Client: My target is a DarT domain-containing protein from Bacteroidota, possibly just one domain of it: MSLYRMTHIENIPHILTHGITHRTSHNSNPNFISIGDVSLIDTRSRKIISVDNGDLFNPNAKVITLGDYIPFYFGVKMPMLYVMQHGGNFVERATPPQNIVYIVCRIKNIVNAGMTFYFSDGHGTDSLTSFYDTTHINNLANIVDIKAIKTSYWGGPENLDLRRKKQAEFLISGDIPPNFISGYGCYNEESKQRLIAMGIADEKIQIVPQAYY

My starting minibinder has 93 residues: SEKEELLKKLKELFKKAGLSEEEAEKIVKKFEENYKKALKELDFLLLKIIIDEYDKIKERLLDSPEAIKIRQVFRAFMLIVIKELHEKVRKKQ

Modelled complex:
Amino acid sequence: MSLYRMTHIENIPHILTHGITHRTSHNSNPNFISIGDVSLIDTRSRKIISVDNGDLFNPNAKVITLGDYIPFYFGVKMPMLYVMQHGGNFVERATPPQNIVYIVCRIKNIVNAGMTFYFSDGHGTDSLTSFYDTTHINNLANIVDIKAIKTSYWGGPENLDLRRKKQAEFLISGDIPPNFISGYGCYNEESKQRLIAMGIADEKIQIVPQAYY
Amino acid sequence: SEKEELLKKLKELFKKAGLSEEEAEKIVKKFEENYKKALKELDFLLLKIIIDEYDKIKERLLDSPEAIKIRQVFRAFMLIVIKELHEKVRKKQ
């Protein structure tokens, strides 16, 4: 199963050198270009989450701060991508799809490396979302709703829980070295050539306009 | 019903977290009215209204030791109602 993280194409050179870094990392990108919702980023930095493993009454649930982790999604065409491409809410400015790159990691490699992680059954700031630790990784397929993740239509009030489940997250503690990046997704040939010029091998880049709005 | 027992538990947790009896009862009664209407009229917007109201109350209770438990009970209640509403819509089709 793959993990997906969206970033501005201008951030890729730093990632090739230092990996995927948390904003508080010593190795963080001083020229980072955010494509995310500023209000959501601020909310996540203060959001306290109980990792209850789906047990409503777990007295020993670990408490974490959501913004301390590097988030990945389990799929593409996330609702936030629509906002990034078209603007809205507190997105600083719309980002054209040719400037948005998917970074692809494999869950297996993160698990085998013994990294600390958590995952959720929905969007991290949603009131209905539950969080799970490493002890539940073998139950991932029952916790994360694959049908919701693959759905292209998520609008309207009848899809409120579908939209939440589509945005399930994989949260990694600490920086992720460059060798954990399995591949890149981009919008068109122009973007692909930019990534090649940055030093990425052609076979690691896939043009996937269907993963964009 | 399980939904109504969860709302009863939610009311007691709101009171323990510092809401008055009157305010806690008013909130839970509104949740009950809206979920029952949502199931009767097959209206997901009423469920969204419940969640939006809960989110406002949550902001007032962030420092409460009951905050995590309140979230867990509310989540359990909402997931039951959401599932039931989807089943009713499917059967009508």

Where does it sit?

Consultant: Its helices 3 and 4 lie against the target's 46–57 stretch, 126–131 loop and 157–164 region. Every structure and effect here is computed, with no experimental confirmation. Each round's replacements are made in the best binder so far, the parent.

Client: Where do D55->K, K58->V, Q72->M and F74->D leave it relative to the parent?

Consultant: Far behind, by prediction, with no reliable pose. On helix 3, D55 and K58 hydrogen-bond to target S127; on helix 4, Q72 and F74 touch target L56 and L128. Putting a charge against leucine is plausibly costly, but four simultaneous replacements obscure the cause.

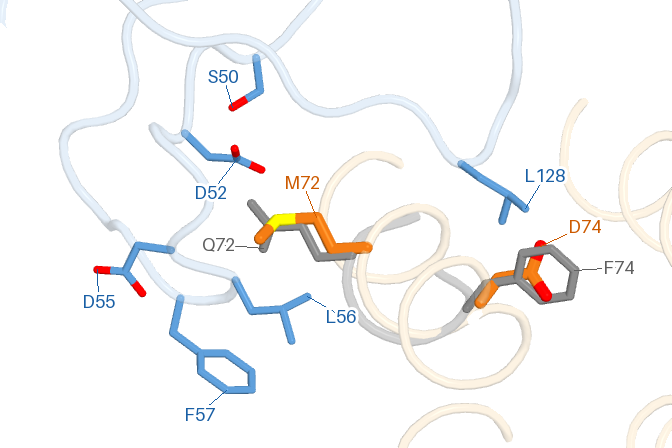
Q72->M and F74->D, overlaid on the parent's pose near target L56 and L128, with old side chains gray, new ones orange and target residues blue. Each close-up shows one of several predicted models, with close polar atoms joined by dashes; the description keeps to bonds found in a majority of the models.

Client: What happens to affinity with K9->W and R75->L?

Consultant: Predicted affinity falls sharply, and the docking becomes uncertain. K9, on helix 1, only grazes target F57. R75, on helix 4, forms a salt bridge with target D121 and hydrogen-bonds to the target's L128 backbone. Leucine can do neither, making it the likelier culprit.

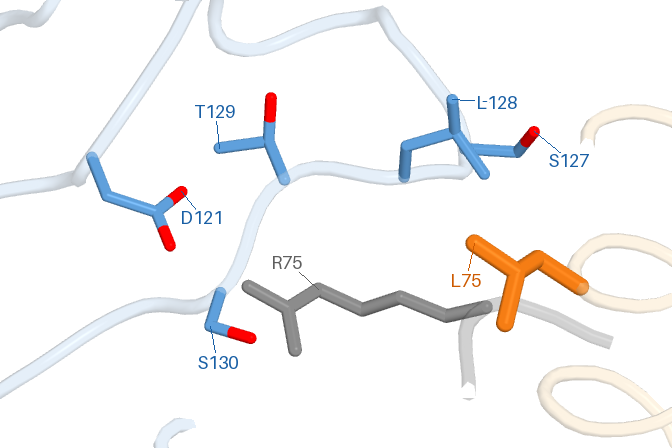
R75->L beside target D121 and residues 127–130.

Client: Would F44->Q, K48->H, D55->G and R71->Y bind less well than the parent?

Consultant: Yes, much less well in the model, which cannot place this variant confidently. On helix 3, F44 covers target P157 and E158, K48 brushes target L160, and glycine removes D55's hydrogen-bonding group. On helix 4, tyrosine cannot reproduce R71's salt bridge to target D52.

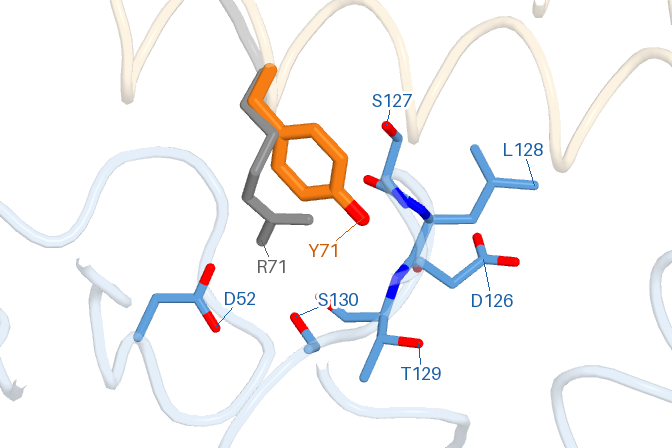
R71->Y, overlaid on the parent's pose near target D52, S127 and T129.

Client: Following I51->Y, I68->T, V73->S and I82->Y, how does the binder compare?

Consultant: It is predicted to bind far worse, without a dependable pose. I51, on helix 3, skims target L128 and L160. On helix 4, I68 skims target S50 and V63, V73 has no stable contact, and I82 rests against target D161. The tyrosines may crowd the interface, while threonine and serine may destabilize the helix.

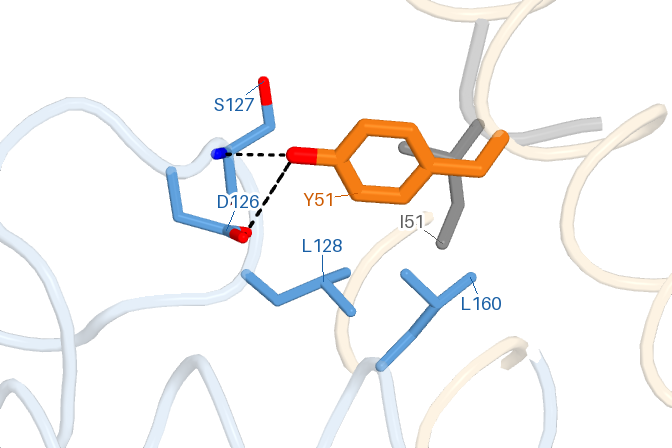
I51->Y near target L128 and L160.

Client: Is the interaction likely to be reinforced by F74->Y and I82->S?

Consultant: No, it is likely to be badly undermined, and no trustworthy complex emerges. Both lie on helix 4. Tyrosine adds a hydroxyl near the target's nonpolar L128, and serine offers less surface to target D161. Either could matter.

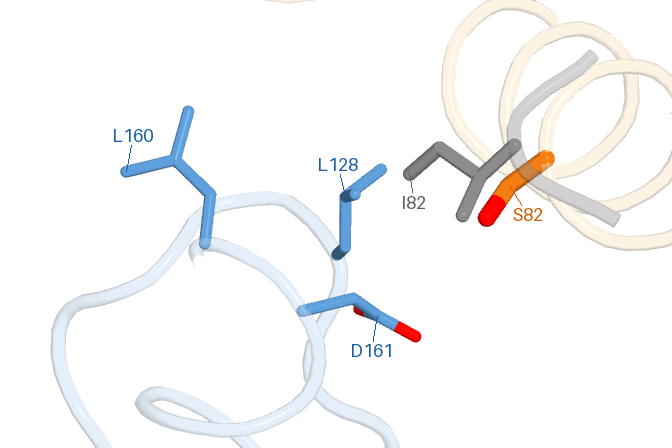
I82->S near target L128, L160 and D161.

Client: What do D55->Y and R75->T do to affinity?

Consultant: They reduce predicted affinity greatly and leave the pose unresolved. Tyrosine replaces the carboxylate that bonds to target S127, while threonine lacks arginine's charge and reach toward target D121. This again suggests that polar contacts here matter.

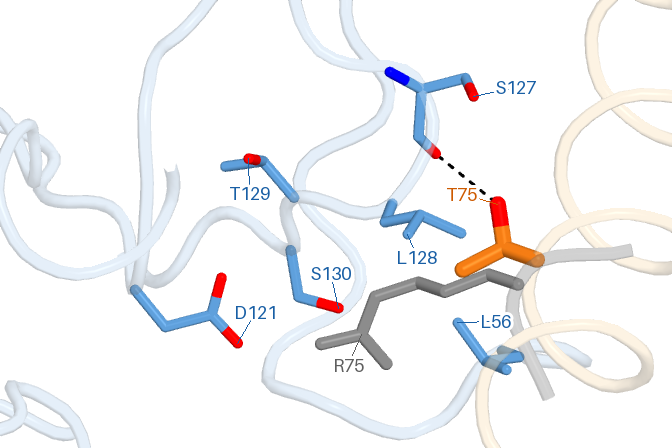
R75->T beside target D121, L128 and S130.

Client: Where do L47->I, D55->T, M78->Y and L79->K stand against the parent?

Consultant: Far behind in predicted binding, with no convincing placement. L47, on helix 3, just reaches target L160, and D55's bond to target S127 is again at risk. On helix 4, a rigid ring replaces flexible M78 against target L128. L79 lightly touches target D161 and R164, so lysine could meet both attraction and repulsion.

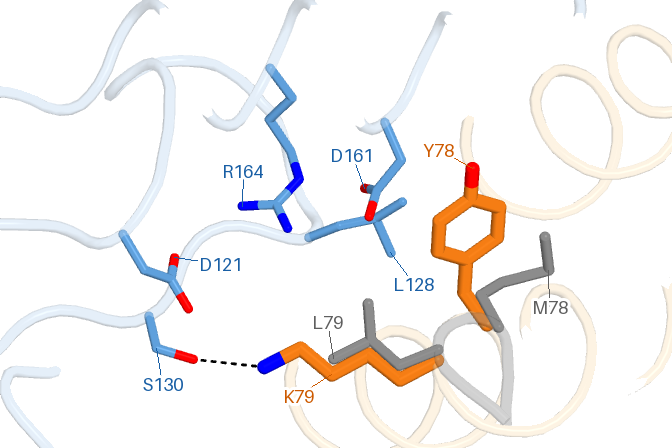
M78->Y and L79->K near target L128, D161 and R164.

Client: What happens to affinity with K3->I and L79->H?

Consultant: Predicted affinity rises sharply, and this becomes the parent. Position 3, on helix 1, has no stable target contact either way. H79 trades leucine's glancing contacts for packing against target L128 and a hydrogen bond to its backbone, a bond that binder R75 gives up. Binder K69 also gains a bond to the target's L56 backbone, and Q72 one to target D52. Histidine's ability to pack and bond at once probably explains the gain, though it is never tried alone.

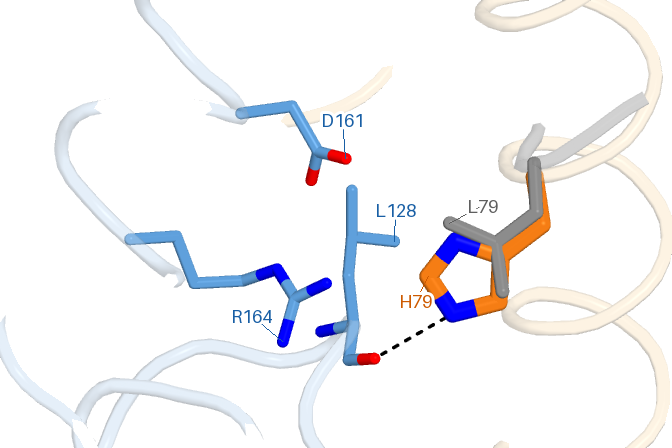
L79->H among target L128, D161 and R164.

Client: Would K9->M, D63->G, K69->E and Q72->R bind less well than this parent?

Consultant: Yes, far less well, by prediction. M9 settles against target F57, and loop position 63 stays uninvolved. On helix 4, glutamate cannot donate K69's hydrogen bond to the target's L56 backbone. R72 exchanges the bond to target D52 for bonds to target S50 and the N58 backbone. The new contacts apparently fail to compensate.

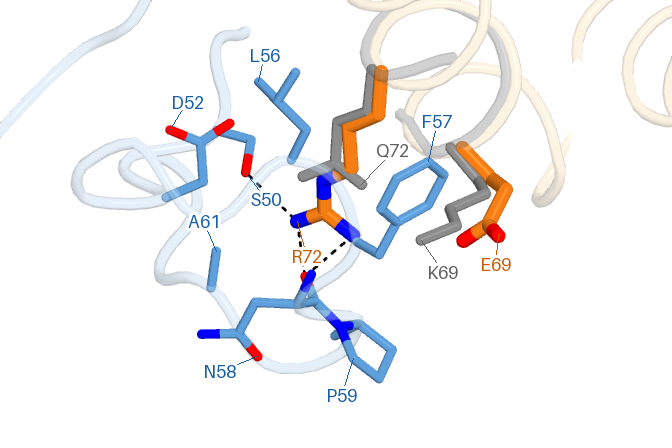
Q72->R and K69->E near target S50, D52, L56 and N58.

Client: Following I51->Y, Y54->F, R71->F and R75->S, how does binding compare?

Consultant: It is predicted to be far worse, with the pose in doubt. Helix 3 gains bulk at 51 and loses Y54's hydroxyl near target S127. In this parent, R71 bonds to the backbone of target D126 and T129, while R75 pairs with target D52 and bonds to target S130. Losing both arginines probably dismantles that network.

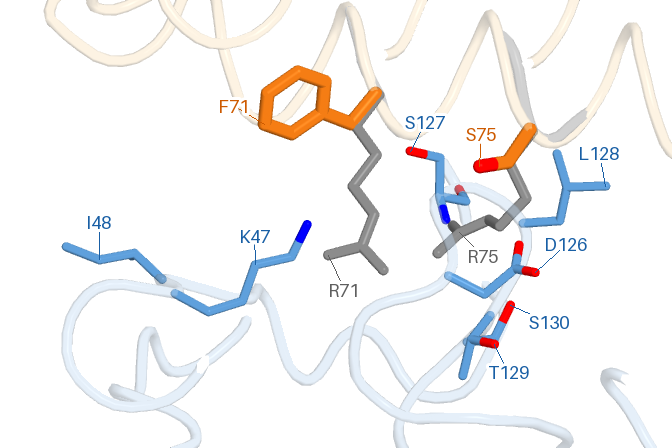
R75->S and R71->F, overlaid on the parent's pose beside target residues 126–130.

Client: Are K9->G, K58->T, Q72->I and I82->R likely to reinforce the interaction?

Consultant: No, they are expected to undermine it severely, and the model finds no firm arrangement. Isoleucine cannot keep Q72's bond to target D52, K58's bond to target S127 is at stake, and glycine may loosen helix 1. Arginine at 82 might seem suited to target D161, but does not rescue this combination.

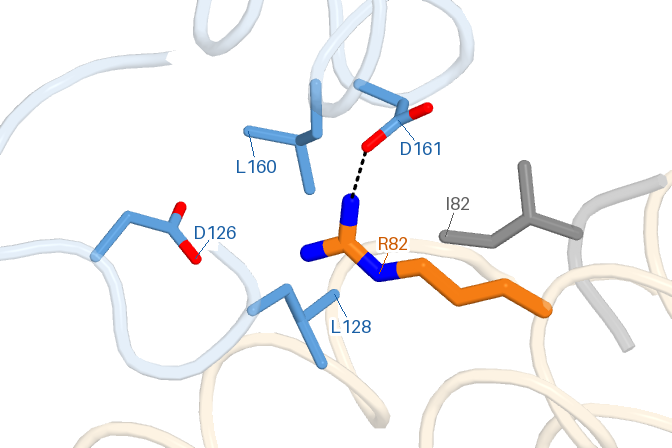
I82->R near target L160 and D161.

Client: What do L45->F, Y54->H, K69->W and F74->Y do to affinity?

Consultant: They reduce predicted affinity greatly. Position 45, on helix 3, still only grazes target P157, and H54 largely loses contact with target S127. W69 lies against target F57 but gives up the bond to the L56 backbone, while Y74 touches target S127 as well as L128. Binder F44 and Q72 also lose packing against target P157 and L56, respectively, so the larger rings may disturb the overall fit.

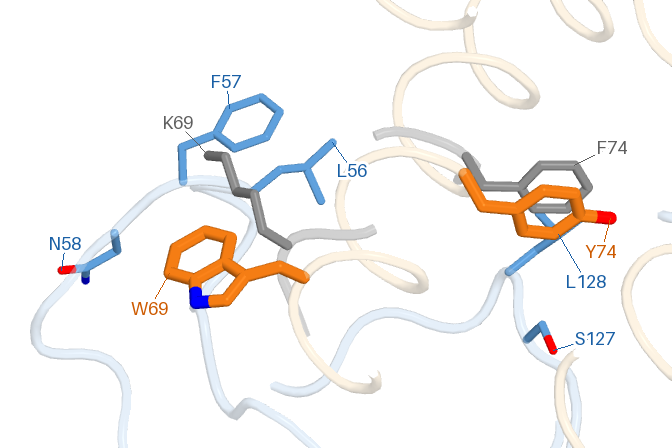
K69->W and F74->Y near target L56, F57, S127 and L128.

Client: Where do E25->D, F44->W, K58->A and L62->R stand relative to the parent?

Consultant: Ahead in predicted binding, so all four are carried forward. W44 keeps target P157 and E158 covered, and its larger ring also reaches target L160. A58 gives up the bond to target S127 but removes a positive charge near target K47. Either could help. Position 25, on helix 2, has no stable contact, and loop residue R62 approaches the like-charged target R46, which hardly explains a gain.

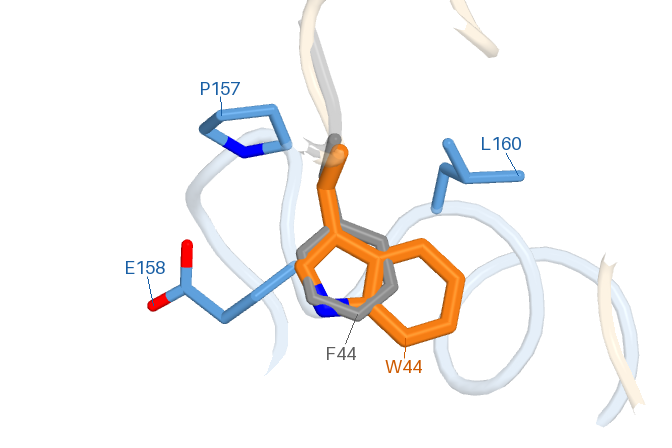
F44->W against target P157, E158 and L160.

Client: What happens to affinity with K56->E and Q72->R?

Consultant: Predicted affinity falls, so the parent stays. Position 56, on helix 3, makes no lasting contact either way. R72 forms a salt bridge with target D52 and bonds to target S50 and the N58 backbone. However, binder K69 loses its bond to target L56, and R71 trades its contacts with target D126 and S127 for a bond to the target's I48 backbone. The longer side chain may gain contacts at its neighbors' expense.

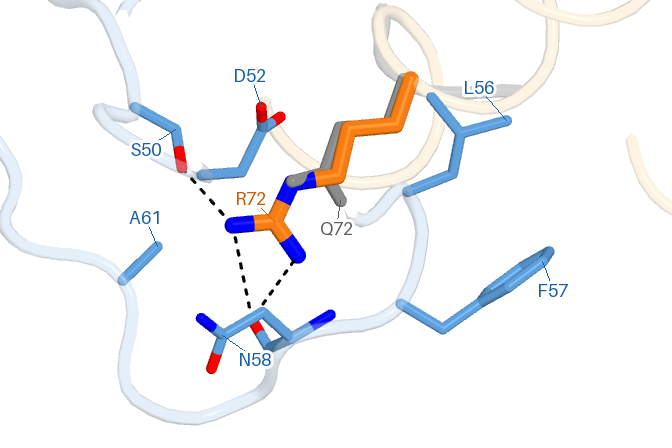
Q72->R near target S50, D52, L56 and N58.

Client: Would W44->N, Q72->T, A76->V and H79->Y bind less well than the parent?

Consultant: Yes, far less well by prediction, with no credible pose. Asparagine lacks W44's broad surface, threonine may not reach target D52, and tyrosine may not reproduce H79's backbone bond. Valine adds bulk on helix 4 where A76 just meets target L56.

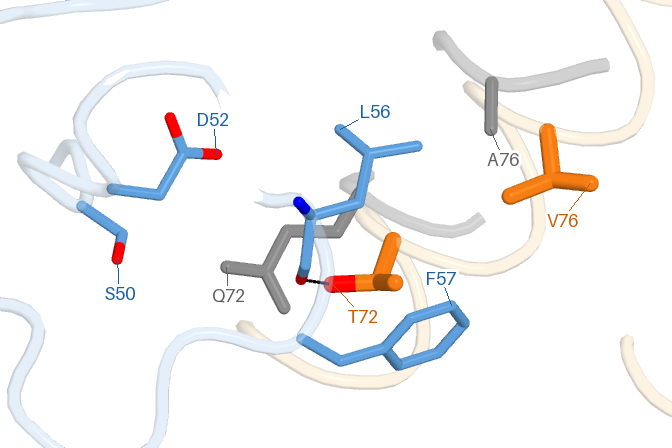
Q72->T and A76->V near target D52 and L56.

Client: Which design is best overall?

Consultant: The one carrying K3->I, E25->D, F44->W, K58->A, L62->R and L79->H. Its modelled interface is confident, and its predicted binding is far better than the start's: SEIEELLKKLKELFKKAGLSEEEADKIVKKFEENYKKALKELDWLLLKIIIDEYDKIAERLRDSPEAIKIRQVFRAFMHIVIKELHEKVRKKQ

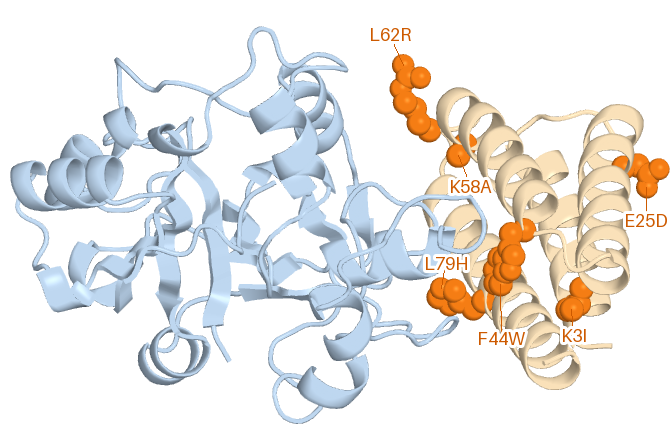
The final complex, with the target pale blue, the binder pale orange and side chains that differ from the start as orange spheres.

Client: So what does this target want from a binder?

Consultant: The predictions favor surrounding target L128 with nonpolar I51, F74 and M78, plus a histidine at 79 that also bonds to its backbone. They favor arginines at 71 and 75 for the target's 126–130 loop, with Y54 and D55 against target S127. Binder K69 and Q72 supply hydrogen bonds to the target's L56 backbone and D52. At the other end, they favor a large aromatic at 44 over target P157, E158 and L160, with I82 against target D161.

They disfavor removing those arginines or D55, putting tyrosine at 51 or 74, and lengthening Q72 to arginine, even when that adds contacts. Every round combines replacements, so each single-position preference remains an inference.